Side-chain changes in a nanobody directed at an actinomycete helix-turn-helix protein

The surface covered by the nanobody was a largely helical face of a helix-turn-helix protein from Actinomycetes, where leucines and alanines lay among glutamates and arginines. All structures and effects on binding described here were predicted by computation, and none was measured.

Target sequence: MVGGLARKTAPRDLARDPESWPDSAIDDVAARVVQAIARALALALEREKRSLRQVSTGSGVNRQAISDLLAGRCWPDIVTVARLEDFLAVPLYPRDGMRSTHQNRPSRSQGNPSQGTTK

Starting nanobody: QVQLQESGGGLVQPGGSLRLSCAASGFISELSVMSWVRQAPGEGREWVSSIMLVSGSTYYADSVKGRFTIARDNVKNTLYLLMDSLKSDDTAVYYCARRSIASPPSGFTYWGQGTQVTVSS

Computed backbone of the complex, before any changes:
């Protein structure tokens, strides 16, 4: 896909303070998404105590691509993020803005819960 | 548990140079951001420089760009700050600190004890 040409400024360099990556305020909406993905990925790796090598092997994502994503040096494509999410079994993409109804969907109805819980 | 120990501080003339070291005892994850932070008397902490271990990317505060260089020795698990062209404004206690990429800078998990740098004419 050529719609997001790779010669754009790296996500971290769109931050006001690149030295705080991935923590700095960022006005660019796409860079904020990458920032959130990088943070979620780092947290997942720490919780599972996994090396980048283990994640690369299990997800099929090149280790350098994982490293660059964490450092804010590249714009990850959807395939990369999807493979990481699948392997780690946690969400990496944030949801905000245009999907607000998703988070507020009433859960209600039902029906008949049953059964088998008490002994 | 990680412990960080700074060394290399001292008294130096303006225009002089110093190399600070930060030795880490224990495992430092490749997801770490290692940093130098300084605190002058009566002031808050000021971030100086960082290195993101996963990529080797380095960052510097505007006040030290071109004068300071952060580096890491992967074999010795030691972080360095090479300080050139020192000025009186650089007088401070310098701390080595570690945080996760997932944490904000104020969320440093480990701190060293500090090493004093004094630049006086």
């Amino acid at each position: 896909m050529v719609g997001g040409l790779a010669r754009k400024t790296a996500p971290r360099d769109l931050a006001r303070d690149p030295e705080s990556w991935p923590d700095s305020a960022i006005d660019d909406v796409a860079a904020r998404v990458v920032q959130a993905i990088a943070r979620a990925l780092a947290l997942a790796l720490e919780r599972e105590k996994r090396s980048l090598r283990q994640v690369s092997t299990g997800s099929g994502v090149n280790r350098q691509a994982i490293s660059d994503l964490l450092a804010g040096r590249c714009w990850p494509d959807i395939v990369t993020v999807a493979r990481l999410e699948d392997f780690l079994a946690v969400p990496l993409y944030p949801r905000d803005g245009m999907r607000s109804t998703h988070q507020n969907r009433p859960s209600r109805s039902q029906g008949n819960p049953s059964q088998g819980t008490t002994k | 548990q990680v412990q960080l120990q700074e060394s290399g501080g001292g008294l130096v003339q303006p225009g002089g140079s110093l190399r600070l070291s930060c030795a880490a005892s224990g495992f430092i994850s490749e997801l770490s951001v290692m940093s130098w932070v300084r605190q002058a008397p009566g002031e808050g902490r000021e971030w100086v420089s960082s290195i993101m271990l996963v990529s080797g990317s380095t960052y510097y505060a505007d006040s030290v760009k071109g004068r300071f260089t952060i580096a890491r020795d992967n074999v010795k698990n030691t972080l360095y700050l090479l300080m050139d062209s020192l000025k009186s404004d650089d007088t401070a206690v310098y701390y080595c600190a570690r945080r996760s990429i997932a944490s904000p800078p104020s969320g440093f998990t480990y701190w060293g004890q500090g090493t004093q740098v004094t630049v006086s004419s």

Residues are numbered sequentially along each chain, without an antibody numbering scheme. In the starting model, all three complementarity-determining regions (CDRs) met the target. CDR1 lay against target L45, E46, L52, R63 and L70, CDR2 stretched from target S67 and A71 to R12 and E19, and CDR3 reached target P22, D23, A42, L43 and E46.

1. V54I/P104D/P105S was predicted to bind worse than the starting design, which remained the current lead. Binder V54 in CDR2 had rested against target L52, S67 and L70, while the CDR3 prolines lay beside target D23. The mutant could not be placed reliably, so its contacts were unknown. An aspartate near D23 may have been repelled, or losing the prolines may have loosened the loop, but neither effect was separated from that of the larger isoleucine.

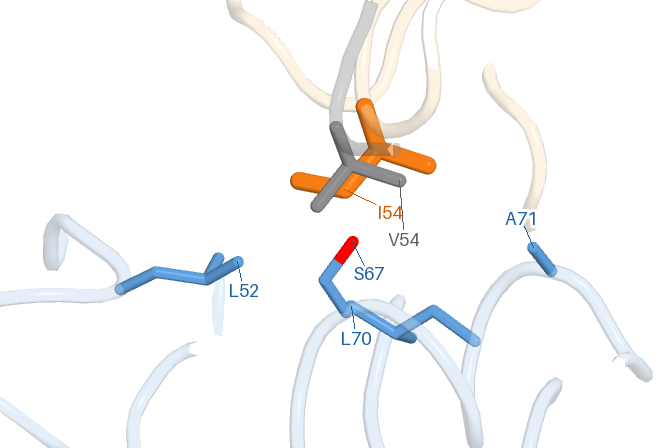
V54I beside target L52, S67, L70 and A71, with the old side chain in gray, the new one in orange and target residues in blue. Only one of the repeated predictions is pictured each time, with dashes for its possible hydrogen bonds; the text goes by what most predictions agree on, which may be fewer bonds.

2. E30V/S55E was strongly disfavored by the calculation. In the current lead, E30 of CDR1 formed a salt bridge with target R63 and a hydrogen bond to the backbone of target L52, whereas S55 of CDR2 only grazed target S67, A71 and R73. No dependable model of the complex emerged. A valine side chain can make neither polar interaction of E30, a plausible cost, although the new glutamate may also have contributed.

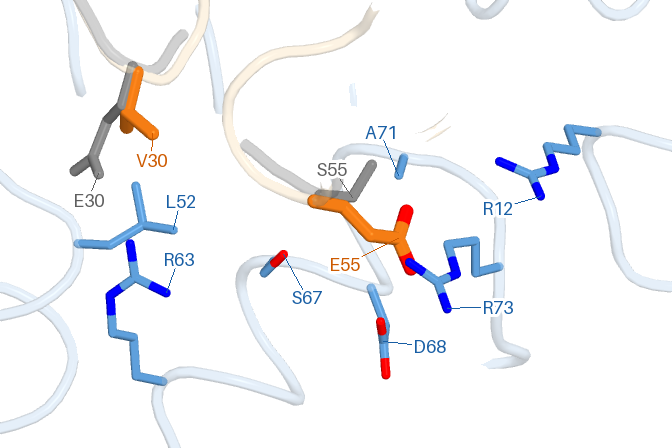
E30V and S55E with target L52, R63, S67, D68 and R73.

3. For E30K/Y59L, the prediction was worse binding. Y59 in CDR2 had hydrogen-bonded to target R12 and lain against target P18 and E19, but the mutant's position on the target was uncertain. Leucine lacks both the ring and the hydroxyl of tyrosine, and lysine at binder position 30 would bring a positive charge toward target R63. Either could account for the result.

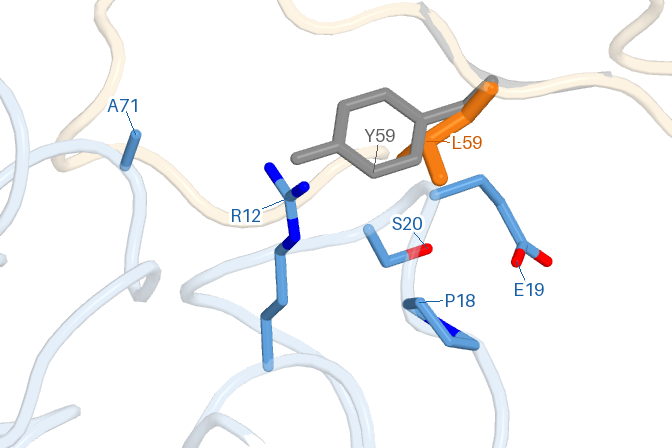
Y59L near target R12, P18 and E19.

4. A102Y/P104T was predicted to bind far worse. The methyl group of A102 in CDR3 had fitted against target A42 and L43, while binder P104 merely brushed target D23. With no trustworthy structure for the mutant, crowding of this helix by the much larger tyrosine could only be inferred, and an effect of the proline replacement was not excluded.

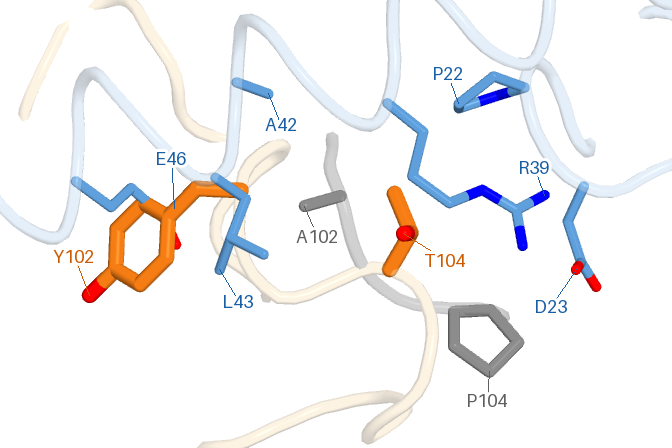
A102Y and P104T alongside target D23, R39, A42, L43 and E46.

5. With L31D/V54L/S55G, the calculation strongly disfavored the mutant. L31 of CDR1 had been seated among target L45, E46 and L70, and binder V54 shared the contact with L70. The new arrangement was unresolved. Aspartate would put a negative charge against leucines and next to a glutamate, which seemed the likeliest liability, though the CDR2 changes were made at the same time.

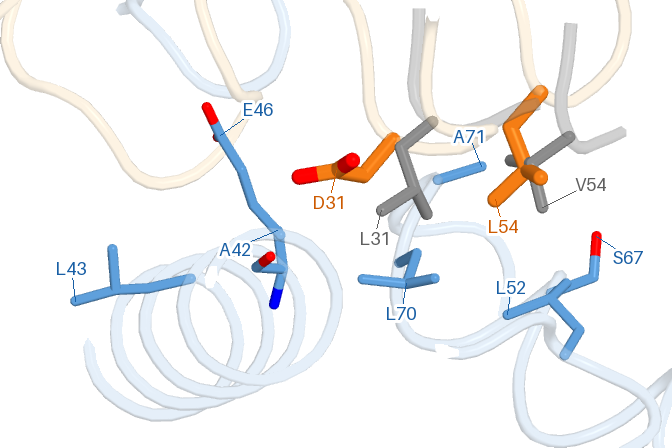
V54L and L31D with target A42, E46, L52, S67 and L70.

6. L31K/V54W gave much worse predicted binding. It altered the same aliphatic pair around target L70 and again yielded no credible placement. Lysine might have complemented target E46, but burying a charge among leucines is costly, and tryptophan needs far more room than valine. Together with the preceding mutant, this suggested a preference for nonpolar side chains of modest size, without showing which position mattered more.

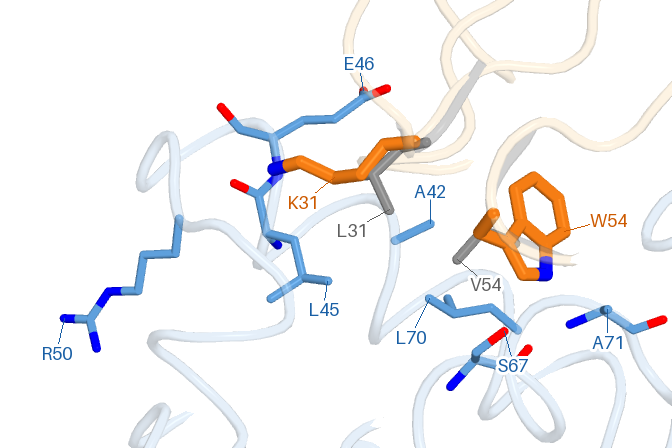
L31K and V54W near target L45, E46, R50, S67 and L70.

7. P105R was favored by the calculation and became the current lead. Where the CDR3 proline had simply rested on target D23, the arginine formed a backbone hydrogen bond to it, and binder I101 gained contact with target L70. As the only change, P105R could be credited with the gain. Proline has no backbone NH and restricts loop geometry, so the benefit may have come from the main chain as much as from the charge.

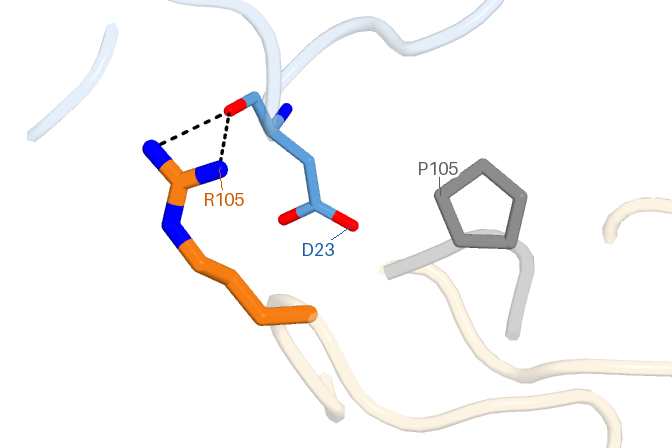
P105R next to target D23.

8. A102T/R105G was predicted to bind worse than the new lead. Binder A102 had touched target A42 and E46; in a shifted pose, threonine kept those contacts, reached target L43 and hydrogen-bonded to E46. Glycine preserved the backbone bond to target D23. The contacts therefore did not explain the decline, although greater loop flexibility or loss of positive charge near an acidic surface might have done so.

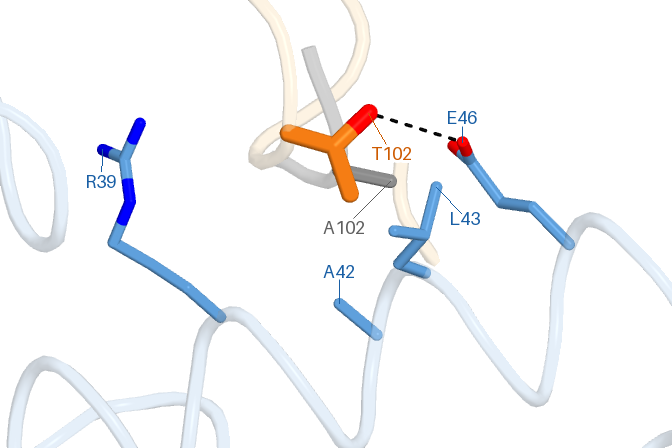
A102T among target R39, A42, L43 and E46.

9. S50H/S55Y/S100W was heavily disfavored in the calculation. In the current lead, binder S50 had no stable target contact, S55 lay against target R73 with a backbone hydrogen bond, and S100 hydrogen-bonded to target E46. The mutant had no well-defined binding mode. Replacing small serines with rings may have overfilled the interface, besides removing the hydroxyl that served E46.

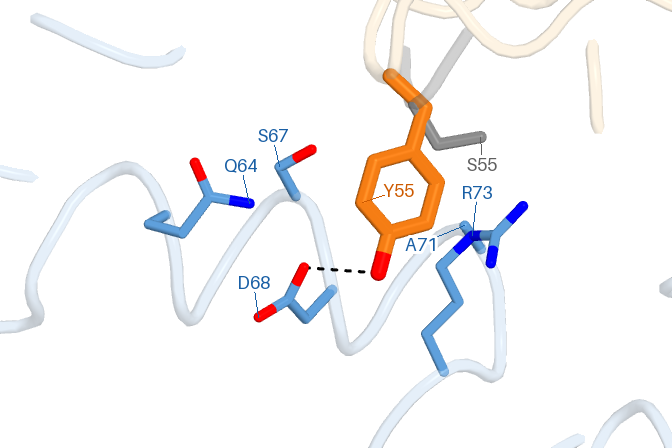
S55Y with target Q64, S67, D68, A71 and R73.

10. M52H left predicted binding essentially unchanged, and the current lead was kept. The CDR2 methionine had lain on target W21 and A71, whereas histidine hydrogen-bonded to the backbone of target E19. As the pose shifted, binder S50 gained a hydrogen bond and binder R99 a salt bridge to E19, while binder I101 lost target L70. The polar gains apparently balanced the lost nonpolar packing.

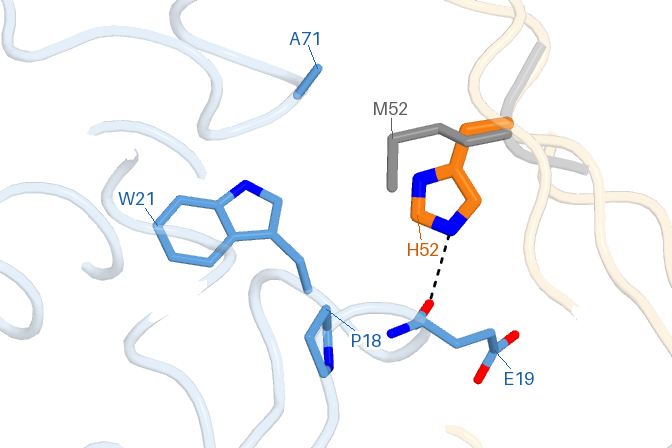
M52H beside target P18, E19, W21 and A71.

11. S55G/T109S was neither favored nor disfavored by the calculation and was not adopted. The nanobody moved, and its residue 55 exchanged packing and a backbone hydrogen bond with target R73 for a backbone bond to target S67. Residue 109 in CDR3 made no lasting target contact in either form. The serine side chain at 55 thus appeared dispensable.

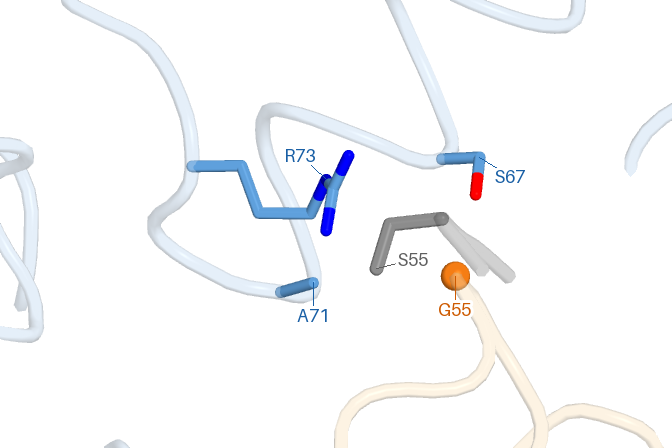
S55G near target S67, A71 and R73.

12. S55G/T58I was predicted to bind better, and both changes joined P105R in the current lead. Here glycine retained the backbone hydrogen bond to target R73 without the serine's packing, and CDR2 residue 58 had no persistent target contact before or after. These contacts offered no clear explanation. Comparison with the preceding mutant pointed toward isoleucine, perhaps acting on loop conformation, but it was never tested alone.

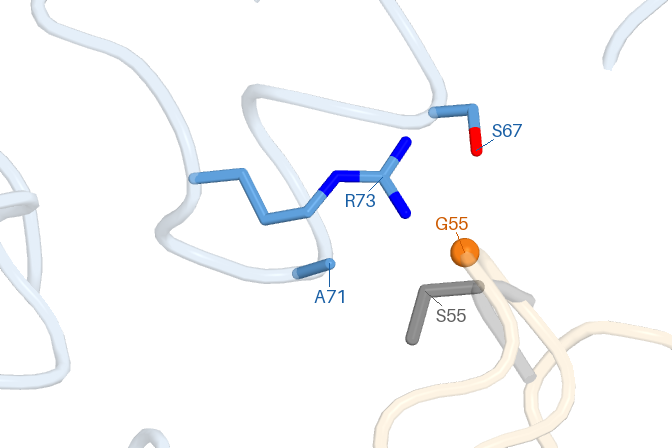
S55G with target S67, A71 and R73.

13. Y59R/S103F/R105H was disfavored by the calculation. In a displaced pose, binder R59 kept the tyrosine's contact with target E19 but lost P18. Binder R105 had hydrogen-bonded to target S20 and, through a backbone bond, to D23, whereas histidine found no steady partner. Binder F103 gained packing on target L43 and E46, where serine had only skimmed D23, but this apparently failed to offset the losses.

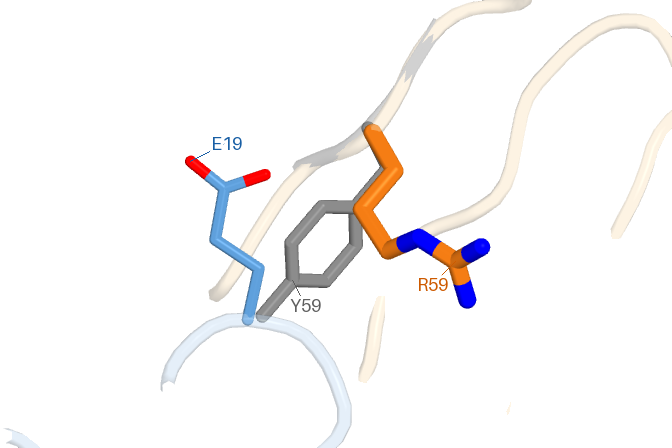
Y59R beside target E19.

14. M52H/A102T improved predicted binding and was carried into the current lead. Histidine again traded target W21 and A71 for the backbone of E19, binder S50 and R99 again engaged that glutamate, and binder R105 gained a salt bridge to target D17. Threonine lay against target A42 and L43, adding a hydrogen bond to E46 and a backbone bond to R39, although binder I101 lost A42. M52H had been neutral alone and A102T disfavored alongside R105G, so their value seemed to depend on context, possibly on each other and on retaining R105.

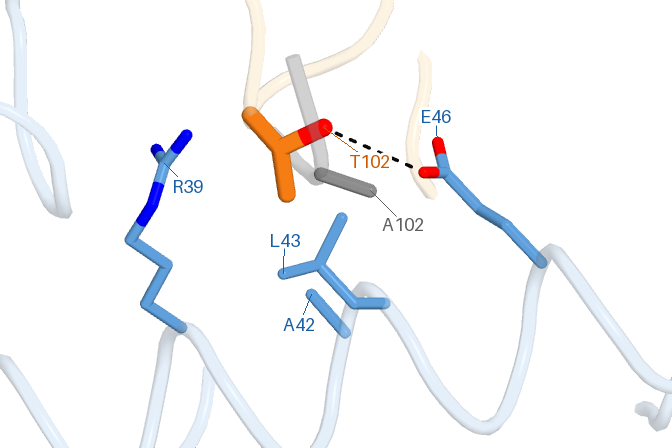
A102T with target R39, A42, L43 and E46.

15. For L31P/P104Q, far worse binding was predicted. Binder L31 had nestled among target A42, L45, E46 and L70, while binder P104 made only glancing contact with D23. The mutant could not be positioned with confidence. Proline would remove much of the leucine's reach and could distort CDR1. However, every mutant altering P104 was also disfavored, so a structural role for that proline remained possible.

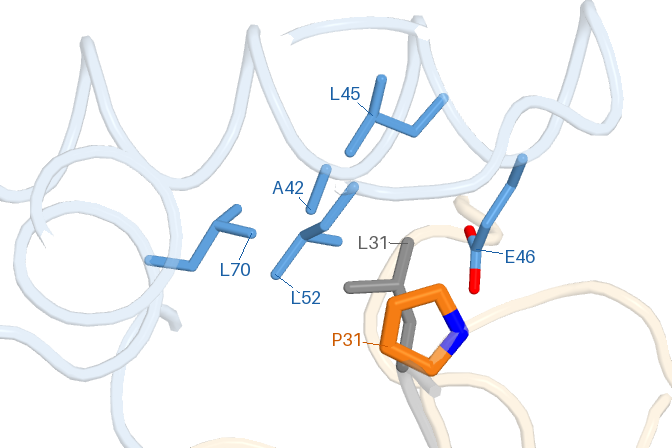
L31P near target A42, L45, E46, L52 and L70.

16. S106G/G107A/T109D was favored by the calculation and became the current lead. None of these CDR3 positions held a stable target contact before or after the change, but binder I101 regained its packing on target A42. The effect was presumably indirect, through the shape of the loop, and could not be assigned to any single change.

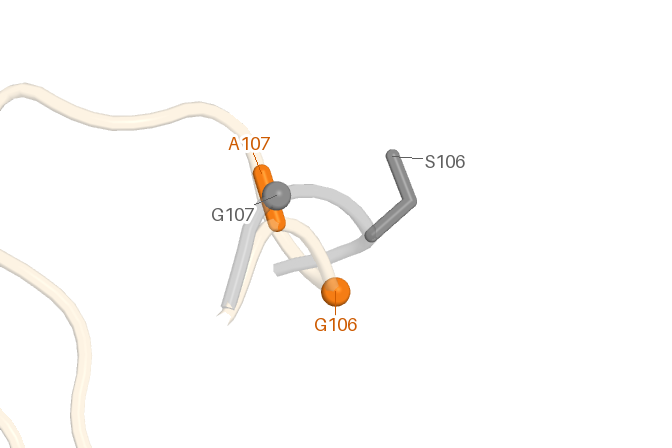
S106G and G107A, with no target residue close enough to be drawn.

The best design overall carried M52H/S55G/T58I/A102T/P105R/S106G/G107A/T109D. It was predicted to bind far better than the starting nanobody, and its interface was modelled with confidence.

Final sequence: QVQLQESGGGLVQPGGSLRLSCAASGFISELSVMSWVRQAPGEGREWVSSIHLVGGSIYYADSVKGRFTIARDNVKNTLYLLMDSLKSDDTAVYYCARRSITSPRGAFDYWGQGTQVTVSS

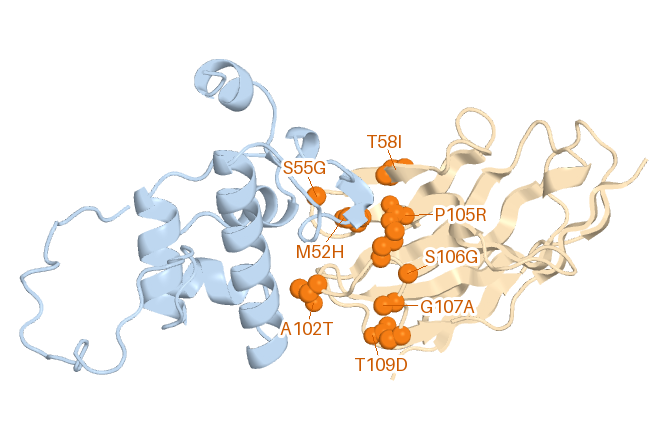
The whole final complex, with the target in pale blue, the binder in pale orange and side chains that differ from the start as orange spheres.

Taken together, the predictions favored a binder that covered the target's nonpolar patches with aliphatic side chains: L31 on target A42 and L45, V54 on target L70, and I101 on target P22 and A42. Around these, they favored matched polar partners. Acidic E30 paired with target R63, and the small hydroxyl residues S100 and T102 served target E46. Target E19 was surrounded by hydrogen bonds from binder S50 and H52, aromatic packing from W47 and Y59, and salt bridges from R99 and R105, the latter also reaching target D17. Glycine sufficed at binder position 55, and changes at loop positions outside the contact surface accompanied further gains.

The calculations disfavored mutants that placed charge or proline at binder position 31, removed the acid at 30, or replaced Y59, P104 or R105. The same held for larger side chains at 54 and for rings at 50, 55, 100 or 102. Because these changes all came in combinations, each remains an inferred liability. The preferred pattern was compact nonpolar packing on the helices, bordered by small hydrogen-bonding groups and complementary charges.